Target, an HTH GntR-type domain-containing protein from Lactobacillaceae (possibly a single domain of it): MQFAFNDTEPLFQQVTDQLAALILSGAVGEGEQLPSTTEIAGRYHLNPATVLKGVNQLVDQGLAYKQRGIGMFVQTGARAKLQAARRTQFVTQDVAQLVRTARQLGLTQEQVIDMIESGYSHAAD

Starting design, a 74-residue minibinder: GEEFTEDDLEDAYDALMDAIEDSGGSGEEPSEEVREAARRFFRIVASYFGWDAEEVKRFMVQDYPFLREVLEEL

Co-folded model of the target and the binder:
């Protein structure tokens, strides 16, 4: 577990997002135990109330569940749910920004597609 | 009695959040239900992490300024 926190986003949201990143990457598999509130708060010197808010948001999103007396675990189907949400976000935010920037630079759709194809060829290597 | 568990910490946090919601949010004057739930949560935080009263105040006053009087009671 290696989390990094910044000052530009709410800390509780960063807790949620970084726990979700462990699920999305497969670092913690479905049914496996996630880091606890007290581990996160202690290791990163965070307000426990902030960590609890972030943890509870993850549970409310259906990505994790708590087992009383034992810990917090990755919900069945959580990785697929995150992948779907991240794909939707990719289109509505990242691709939209790419198109806006491309238009500002005077690039045609065909030119952008060529650039993307080139990018996939290099990333595969 | 028993030492506080992580479940006790979470239960106390949830009770505080429920009390705040029932009173209509973080108003200027917290209800006695909110004050009691806050006292329990702050005490459990102090015990669980081994923090003194000043450490609890330092962490909590930024998130709960409307509970400053409760924090001063620690």
């Amino acid at each position: 577990m290696q989390f990094a926190f910044n000052d530009t986003e709410p800390l509780f949201q960063q807790v949620t997002d970084q726990l979700a990143a462990l699920i999305l990457s497969g670092a913690v598999g479905e049914g496996e135990q996630l880091p606890s509130t007290t581990e996160i708060a202690g290791r990163y010197h965070l307000n426990p109330a902030t960590v609890l808010k972030g943890v509870n948001q993850l549970v409310d999103q259906g990505l994790a569940y708590k087992q009383r007396g034992i810990g917090m675990f990755v919900q069945t189907g959580a990785r697929a749910k995150l992948q779907a949400a991240r794909r939707t976000q990719f289109v509505t935010q990242d691709v939209a920004q790419l198109v806006r920037t491309a238009r500002q630079l005077g690039l045609t759709q065909e030119q952008v597609i060529d650039m993307i194809e080139s990018g996939y060829s290099h990333a595969a290597d | 009695g028993e030492e506080f568990t992580e479940d006790d910490l979470e239960d106390a946090y949830d009770a505080l959040m429920d009390a705040i919601e029932d009173s209509g949010g973080s108003g200027e004057e917290p209800s006695e239900e909110v004050r009691e739930a806050a006292r329990r949560f702050f005490r459990i935080v102090a015990s669980y992490f081994g923090w003194d009263a000043e450490e609890v105040k330092r962490f909590m006053v930024q998130d709960y300024p409307f509970l400053r009087e409760v924090l001063e009671e620690l």

The site ran along two helical stretches of the target, Thr37 to Gly42 and Pro48 to Asn56, and the loop joining them, which carried His45, Leu46 and Asn47. Lys66, on a strand, and Arg68, in a loop, formed a positively charged edge. The binder's first helix faced Thr38, Leu52 and that edge, its second lay against Thr38, Pro48 and Ala49, and its third met the joining loop. All structures and binding outcomes here were predicted by a model, and experiments might show something different.

The first candidate carried D7Y. Binder Asp7, in the first helix, had lain against target Arg68, forming a salt bridge with it and a hydrogen bond to the backbone of Gly69. The swap was predicted to be severely damaging, and the starting design remained the current lead. The model could not place the variant reliably. A bulky, neutral ring was probably a poor substitute for a small carboxylate beside an arginine.

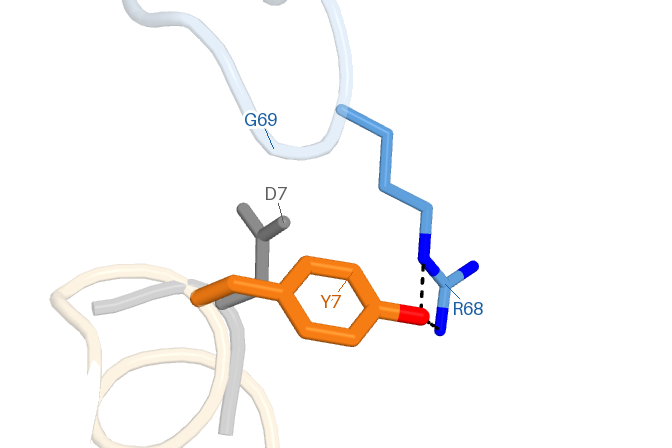
D7Y beside target Arg68 and Gly69, with the old side chain in gray, the new one in orange and target residues in blue. Only one of the repeated predictions is pictured each time, with dashes for its possible hydrogen bonds; some don't hold up in repeat predictions, and the text doesn't count them.

In L9M/Y48D, the swaps replaced binder Leu9, which had only grazed target Thr38 and Leu52, and Tyr48 of the second helix, which had rested on Thr38. The pair was predicted to be tolerated, with no real change, and was not kept. Met9 reached Thr37, while Asp48 made no lasting contact. Elsewhere, binder Glu6 gained packing on Thr37 and Trp51 on Ala41, but Phe49 left Ala41 and Pro48, and Asp63 lost its bond to Asn47. Gains and losses may have cancelled.

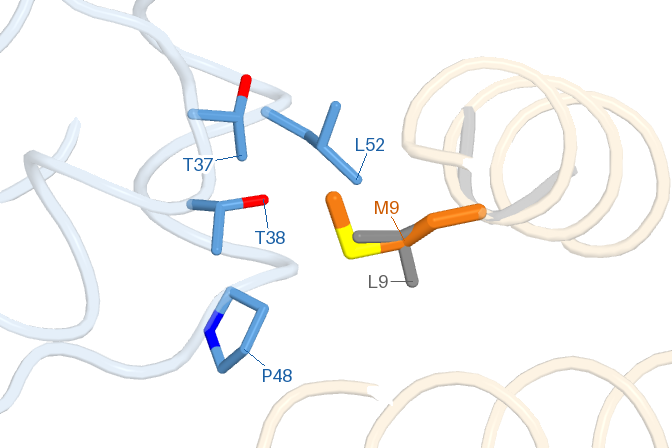
L9M with target Thr37, Thr38, Pro48 and Leu52.

D63H altered the third helix, where binder Asp63 had hydrogen-bonded to target Asn47 and Thr50. This candidate was predicted to bind worse than the current lead. Its position on the target was uncertain, so no new contacts could be assigned. A largely neutral imidazole may have served these hydrogen-bond donors less well than a carboxylate.

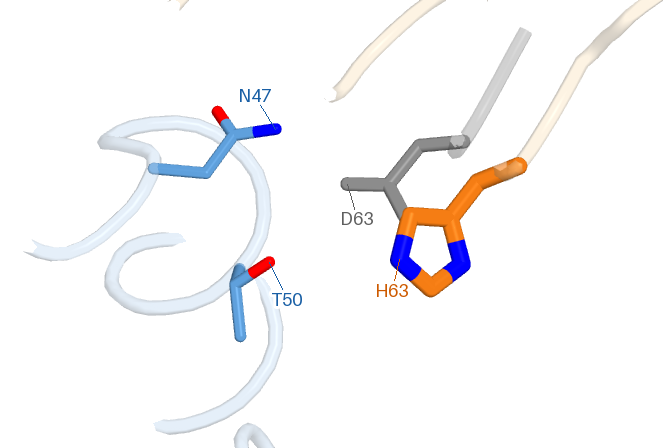
D63H, laid onto the earlier design's pose, with target Asn47 and Thr50.

The next candidate was E6A/W51I. Binder Glu6 had packed against target Thr38 and hydrogen-bonded to it and to the Thr37 backbone, while Trp51, in the loop after the second helix, had covered Pro48. The pair underperformed in silico and gave no dependable binding arrangement. Alanine cannot form side-chain hydrogen bonds, and isoleucine offers proline no flat ring to lie on, so either swap could have been responsible.

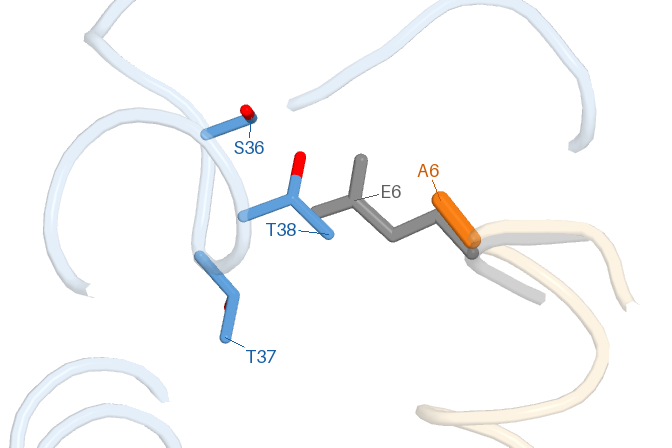
E6A with target Ser36, Thr37 and Thr38.

E10Q removed the charge from binder Glu10, a first-helix residue that had touched target Leu52 and Lys66 and formed a salt bridge with the lysine. The swap was predicted to destabilize the complex, and the model settled on no convincing placement. Because glutamine is nearly the same size and shape as glutamate, the lost attraction to Lys66 was the likeliest cause.

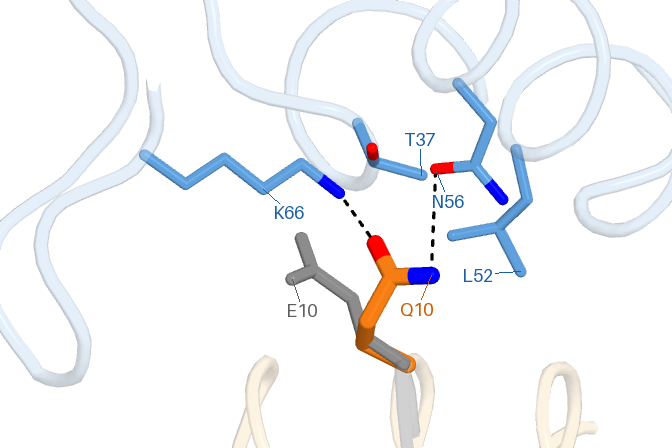
E10Q with target Thr37, Leu52, Asn56 and Lys66.

With D7P, a proline took the place of the binder aspartate that had engaged target Arg68 and Gly69. The candidate was far inferior by the score, and its binding arrangement was unresolved. Proline could have distorted the first helix, but tyrosine had fared badly here too. The simplest explanation for both was the loss of the carboxylate and its polar contacts.

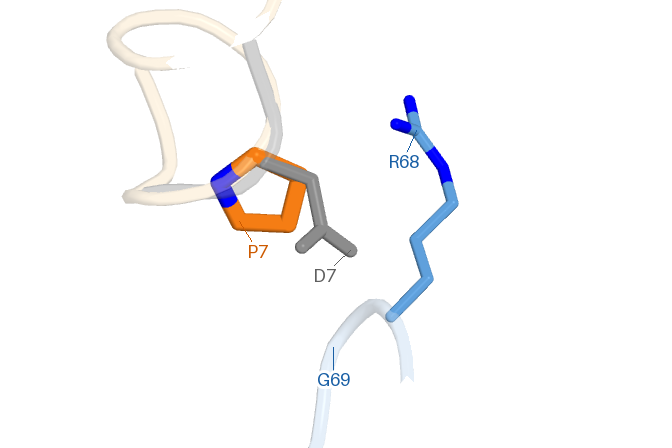
D7P with target Arg68 and Gly69.

D63E/Y64M changed neighboring binder residues: Asp63, bonded to target Asn47 and Thr50, and loop residue Tyr64, which had rested on Ala49. Predicted binding was essentially unchanged, so the starting design stayed the current lead. Glu63 held only the bond to Thr50, and Met64 merely brushed Ala49. Set beside the histidine result, this suggested that an acidic group at position 63 mattered more than its exact reach, although the accompanying swap blurred the comparison.

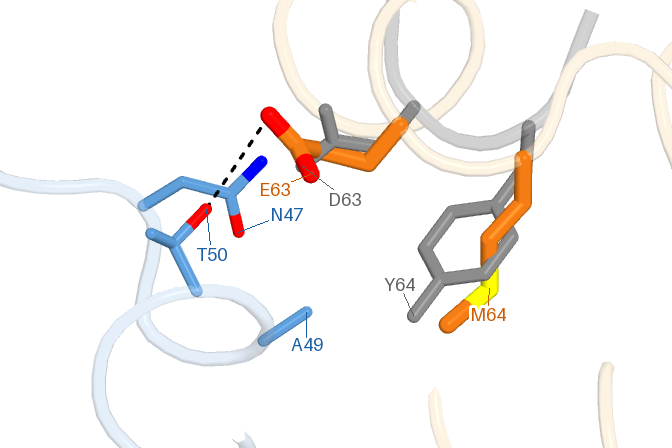
D63E/Y64M with target Asn47, Ala49 and Thr50.

Y13K/F59N exchanged two aromatic residues for polar ones. Binder Tyr13, in the first helix, had lain across target Ala49, Leu52 and Lys53. Phe59, in the third, had packed along His45, Leu46 and Asn47, with its backbone hydrogen-bonded to Asn47. The candidate was predicted to bind much worse, and no trustworthy complex emerged. Both swaps removed broad nonpolar surfaces, and Lys13 may also have been repelled by target Lys53, but their effects could not be separated.

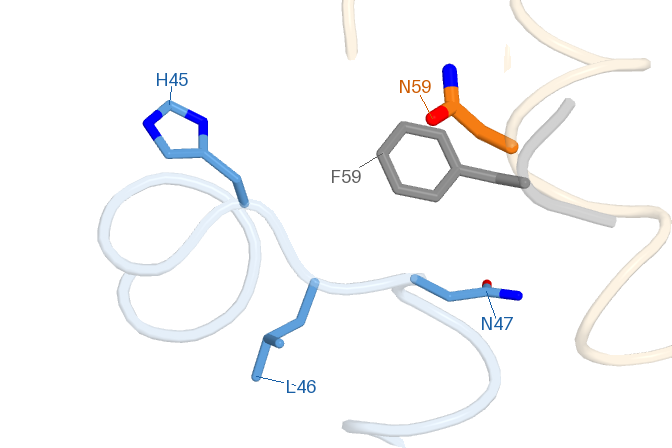
F59N, laid onto the earlier design's pose, with target His45, Leu46 and Asn47.

E6T shortened the binder side chain that had hydrogen-bonded to target Thr38 and the Thr37 backbone. It underperformed by a wide margin in silico, leaving the binder without a reliable position. Threonine, like alanine, was probably too short to reach those partners. The contacts did not explain why this swap cost more than E6A/W51I.

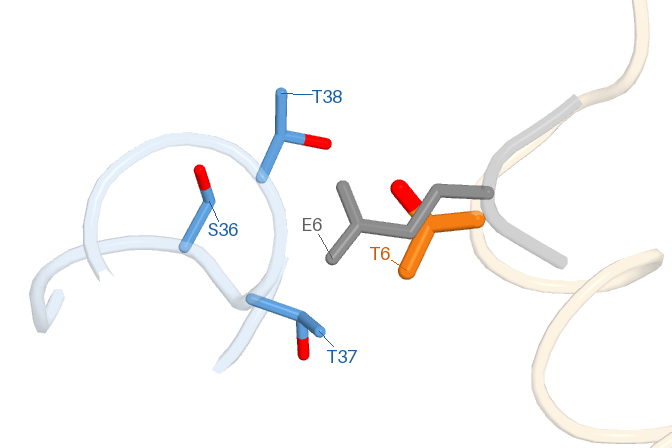
E6T with target Ser36, Thr37 and Thr38.

Both swaps in V45S/F49N fell in the binder's second helix. Val45 had just skimmed target Pro48, whereas Phe49 had covered Thr38, Ala41 and Pro48. The pair came out level with the current lead by the score and was not adopted. Ser45 still skimmed Pro48, and Asn49 only grazed Gly42. Binder Phe59 and Asp63 lost their bonds to Asn47, and Tyr64 left Ala49. Glu6, however, gained hydrogen bonds to Ser36 and Thr37 and packed on the latter, which may have offset those losses.

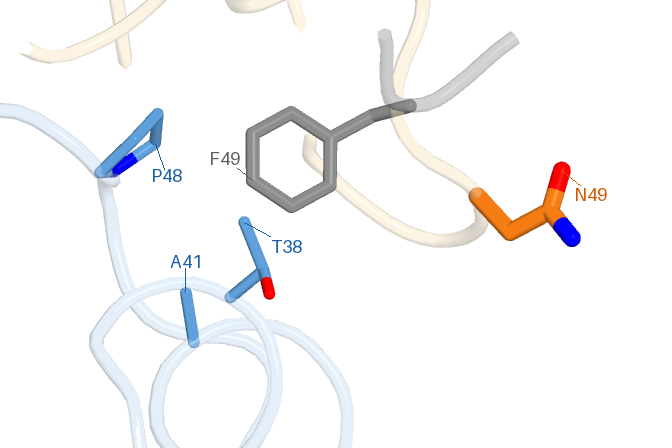
F49N with target Thr38, Ala41 and Pro48.

L9F enlarged binder Leu9, which had made only glancing contact with target Thr38 and Leu52. The swap was predicted to be highly advantageous, and this candidate became the current lead. Phe9 packed against Thr37, Thr38, Pro48 and Leu52, apparently filling space between the two target helices that leucine had left open. Binder Trp51 also gained contact with Ala41 and Phe59 with Pro48, and Glu55 formed a hydrogen bond to His45. Glu10 stopped packing on Lys66, and Tyr64 slipped off Ala49.

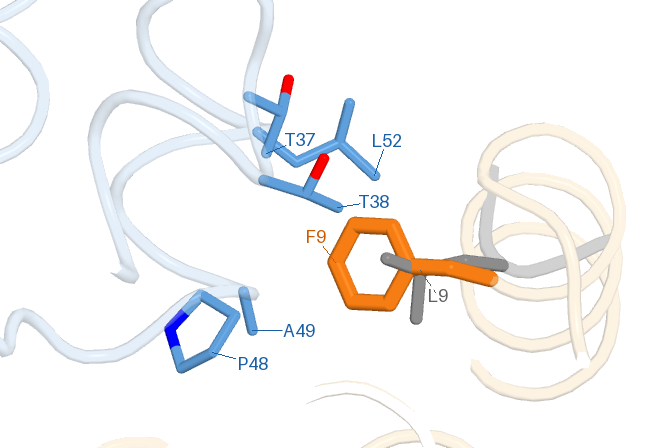
L9F with target Thr37, Thr38, Pro48, Ala49 and Leu52.

E6Q was made on this Phe9 background, where binder Glu6 had packed on target Thr38 and hydrogen-bonded to Ser36, Thr38 and the backbone of both Thr37 and Thr38. The swap was predicted to be tolerated but brought no gain, so Glu6 stayed. Gln6 preserved the packing and the bonds to Ser36 and Thr38, though not those to the backbone. Together with the alanine and threonine results, this implied that length and hydrogen bonding counted for more than charge here.

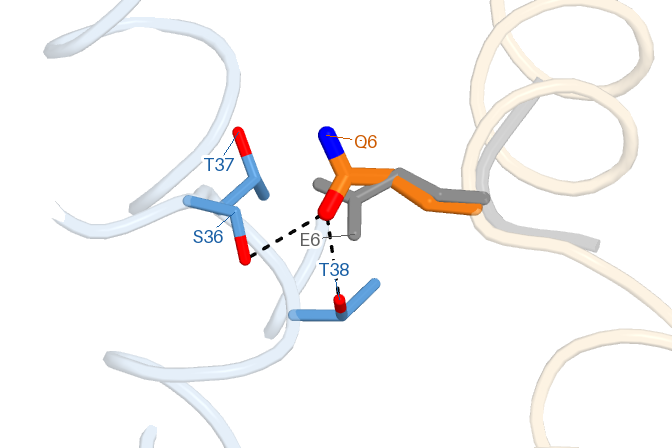
E6Q with target Ser36, Thr37 and Thr38.

D52P changed binder Asp52, which sat in the loop between the second and third helices and had no persistent contact with the target. The candidate outperformed the current lead in silico and replaced it, carrying Phe9 and Pro52 forward. Pro52 did not engage the target either, so contacts offered no explanation. Proline may have stiffened the loop next to binder Trp51, or removing a negative charge from an already acidic binder may have helped.

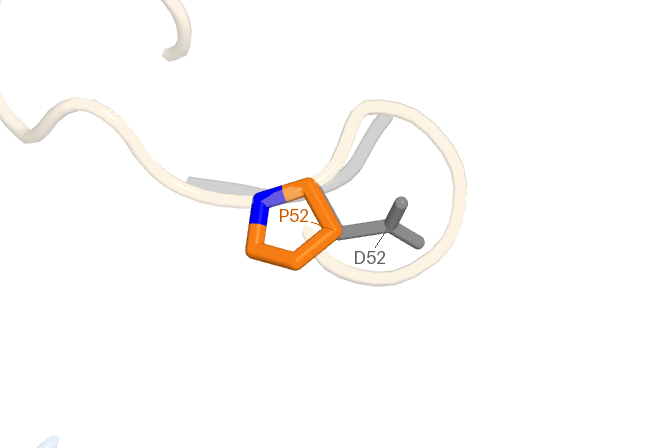
D52P, with no target residue close enough to be drawn.

F49Y/F59M altered two binder phenylalanines. Phe49 had covered target Thr38, Ala41, Gly42 and Pro48, while Phe59 had packed on Leu46, Asn47 and Pro48 and bonded through its backbone to Asn47. The pair was predicted to destabilize the complex greatly and was dropped. Tyr49 gained a hydrogen bond to the Thr38 backbone, and binder Val45 reached Pro48, but both Tyr49 and Trp51 lost Ala41. Met59 retained only its contacts with Asn47. Since Asn49 had been tolerated in another pair and both candidates lacking Phe59 had fared very poorly, the missing ring at position 59 was the stronger suspect, though no single swap tested it.

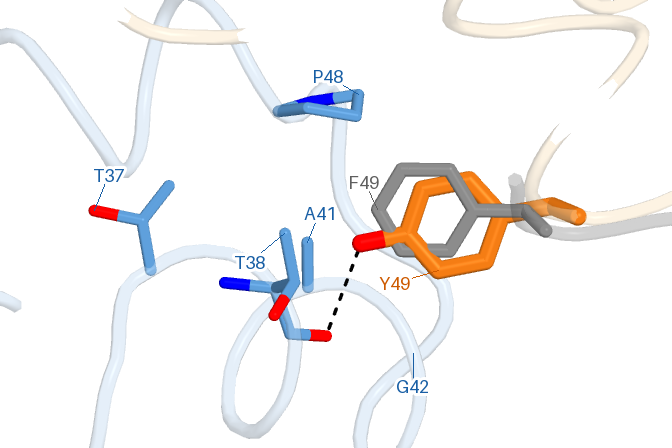
F49Y with target Thr37, Thr38, Ala41, Gly42 and Pro48.

D63T replaced binder Asp63, which in the current lead hydrogen-bonded to target Asn47. The candidate was inferior by the score and was set aside. Thr63 formed no stable contact with the target. Along with histidine and glutamate, it fitted the inference that this position needed a carboxylate able to reach Asn47 or Thr50.

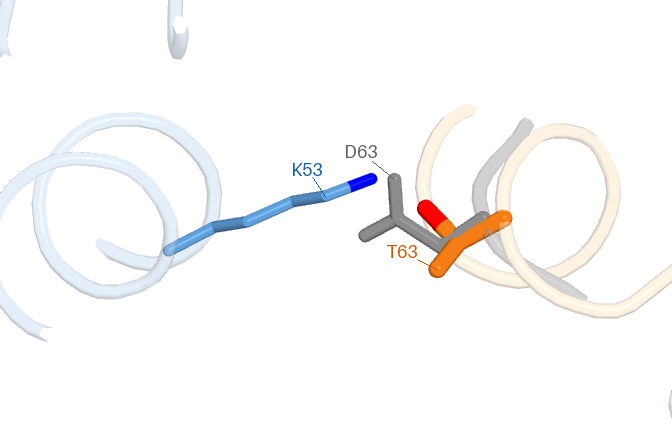
D63T with target Lys53, the old binder laid onto the new pose.

F9L/Y64W restored leucine in place of binder Phe9, which had packed on target Thr37, Thr38, Pro48 and Leu52, and enlarged Tyr64, which no longer held any steady contact. This candidate was predicted to bind better and became the current lead. Leu9 again only brushed Thr38 and Leu52, but Trp64 settled on Ala49, and binder Val45 and Phe59 gained packing on Pro48 and His45, respectively. The larger indole may have compensated for the thinner contact at position 9. Neither swap was tested alone on this background, however, and Phe9 was never combined with Trp64.

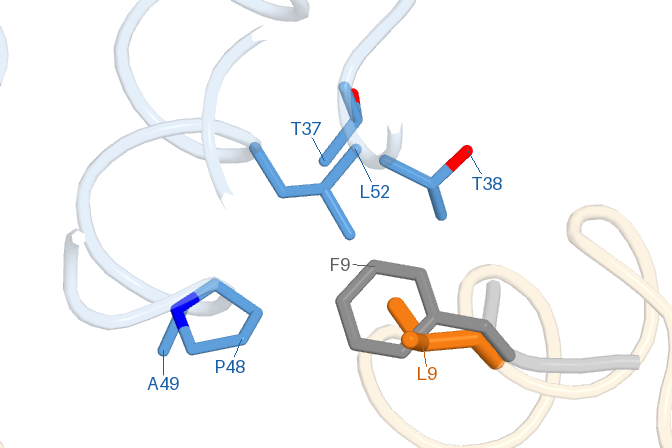
F9L with target Thr37, Thr38, Pro48, Ala49 and Leu52.

That candidate was the best overall. It differed from the starting design only by D52P/Y64W and was predicted to bind far better, with a confidently modelled interface.

Final design: GEEFTEDDLEDAYDALMDAIEDSGGSGEEPSEEVREAARRFFRIVASYFGWPAEEVKRFMVQDWPFLREVLEEL

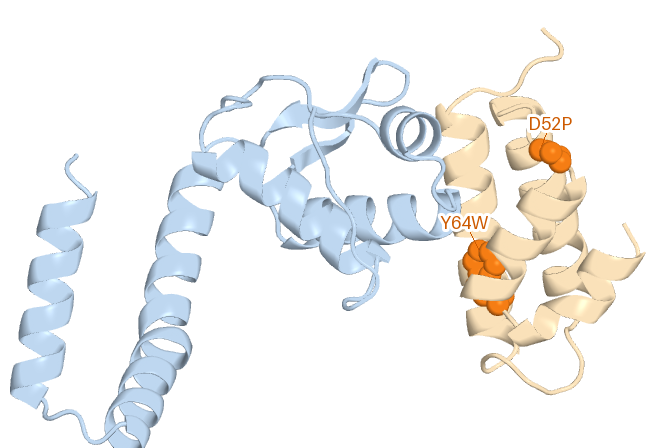
The whole final complex, with the target in pale blue, the binder in pale orange and the side chains that differ from the start as orange spheres.

Overall, the predictions favored nonpolar packing around target Pro48, Ala49 and Leu52, flanked by polar anchors. They favored acidic residues at binder positions 7 and 10, facing target Arg68 and Lys66, and at position 63, near Asn47 and Thr50. Binder Asp11 also paired with Arg68 but was never varied. Position 6 called for a long hydrogen-bonding side chain, glutamate or glutamine, beside target Ser36 to Thr38.

Binder Tyr13, Trp51 and especially Phe59 appeared worth keeping aromatic, although that evidence came only from paired swaps, while positions 48 and 49 tolerated polar residues in some combinations. The predicted gains came with phenylalanine at position 9, proline at loop position 52, and tryptophan at position 64 paired with Leu9. The predictions argued against neutralizing positions 7, 10 or 63, shortening position 6, or giving up the ring that lay along the target's His45 to Asn47 loop.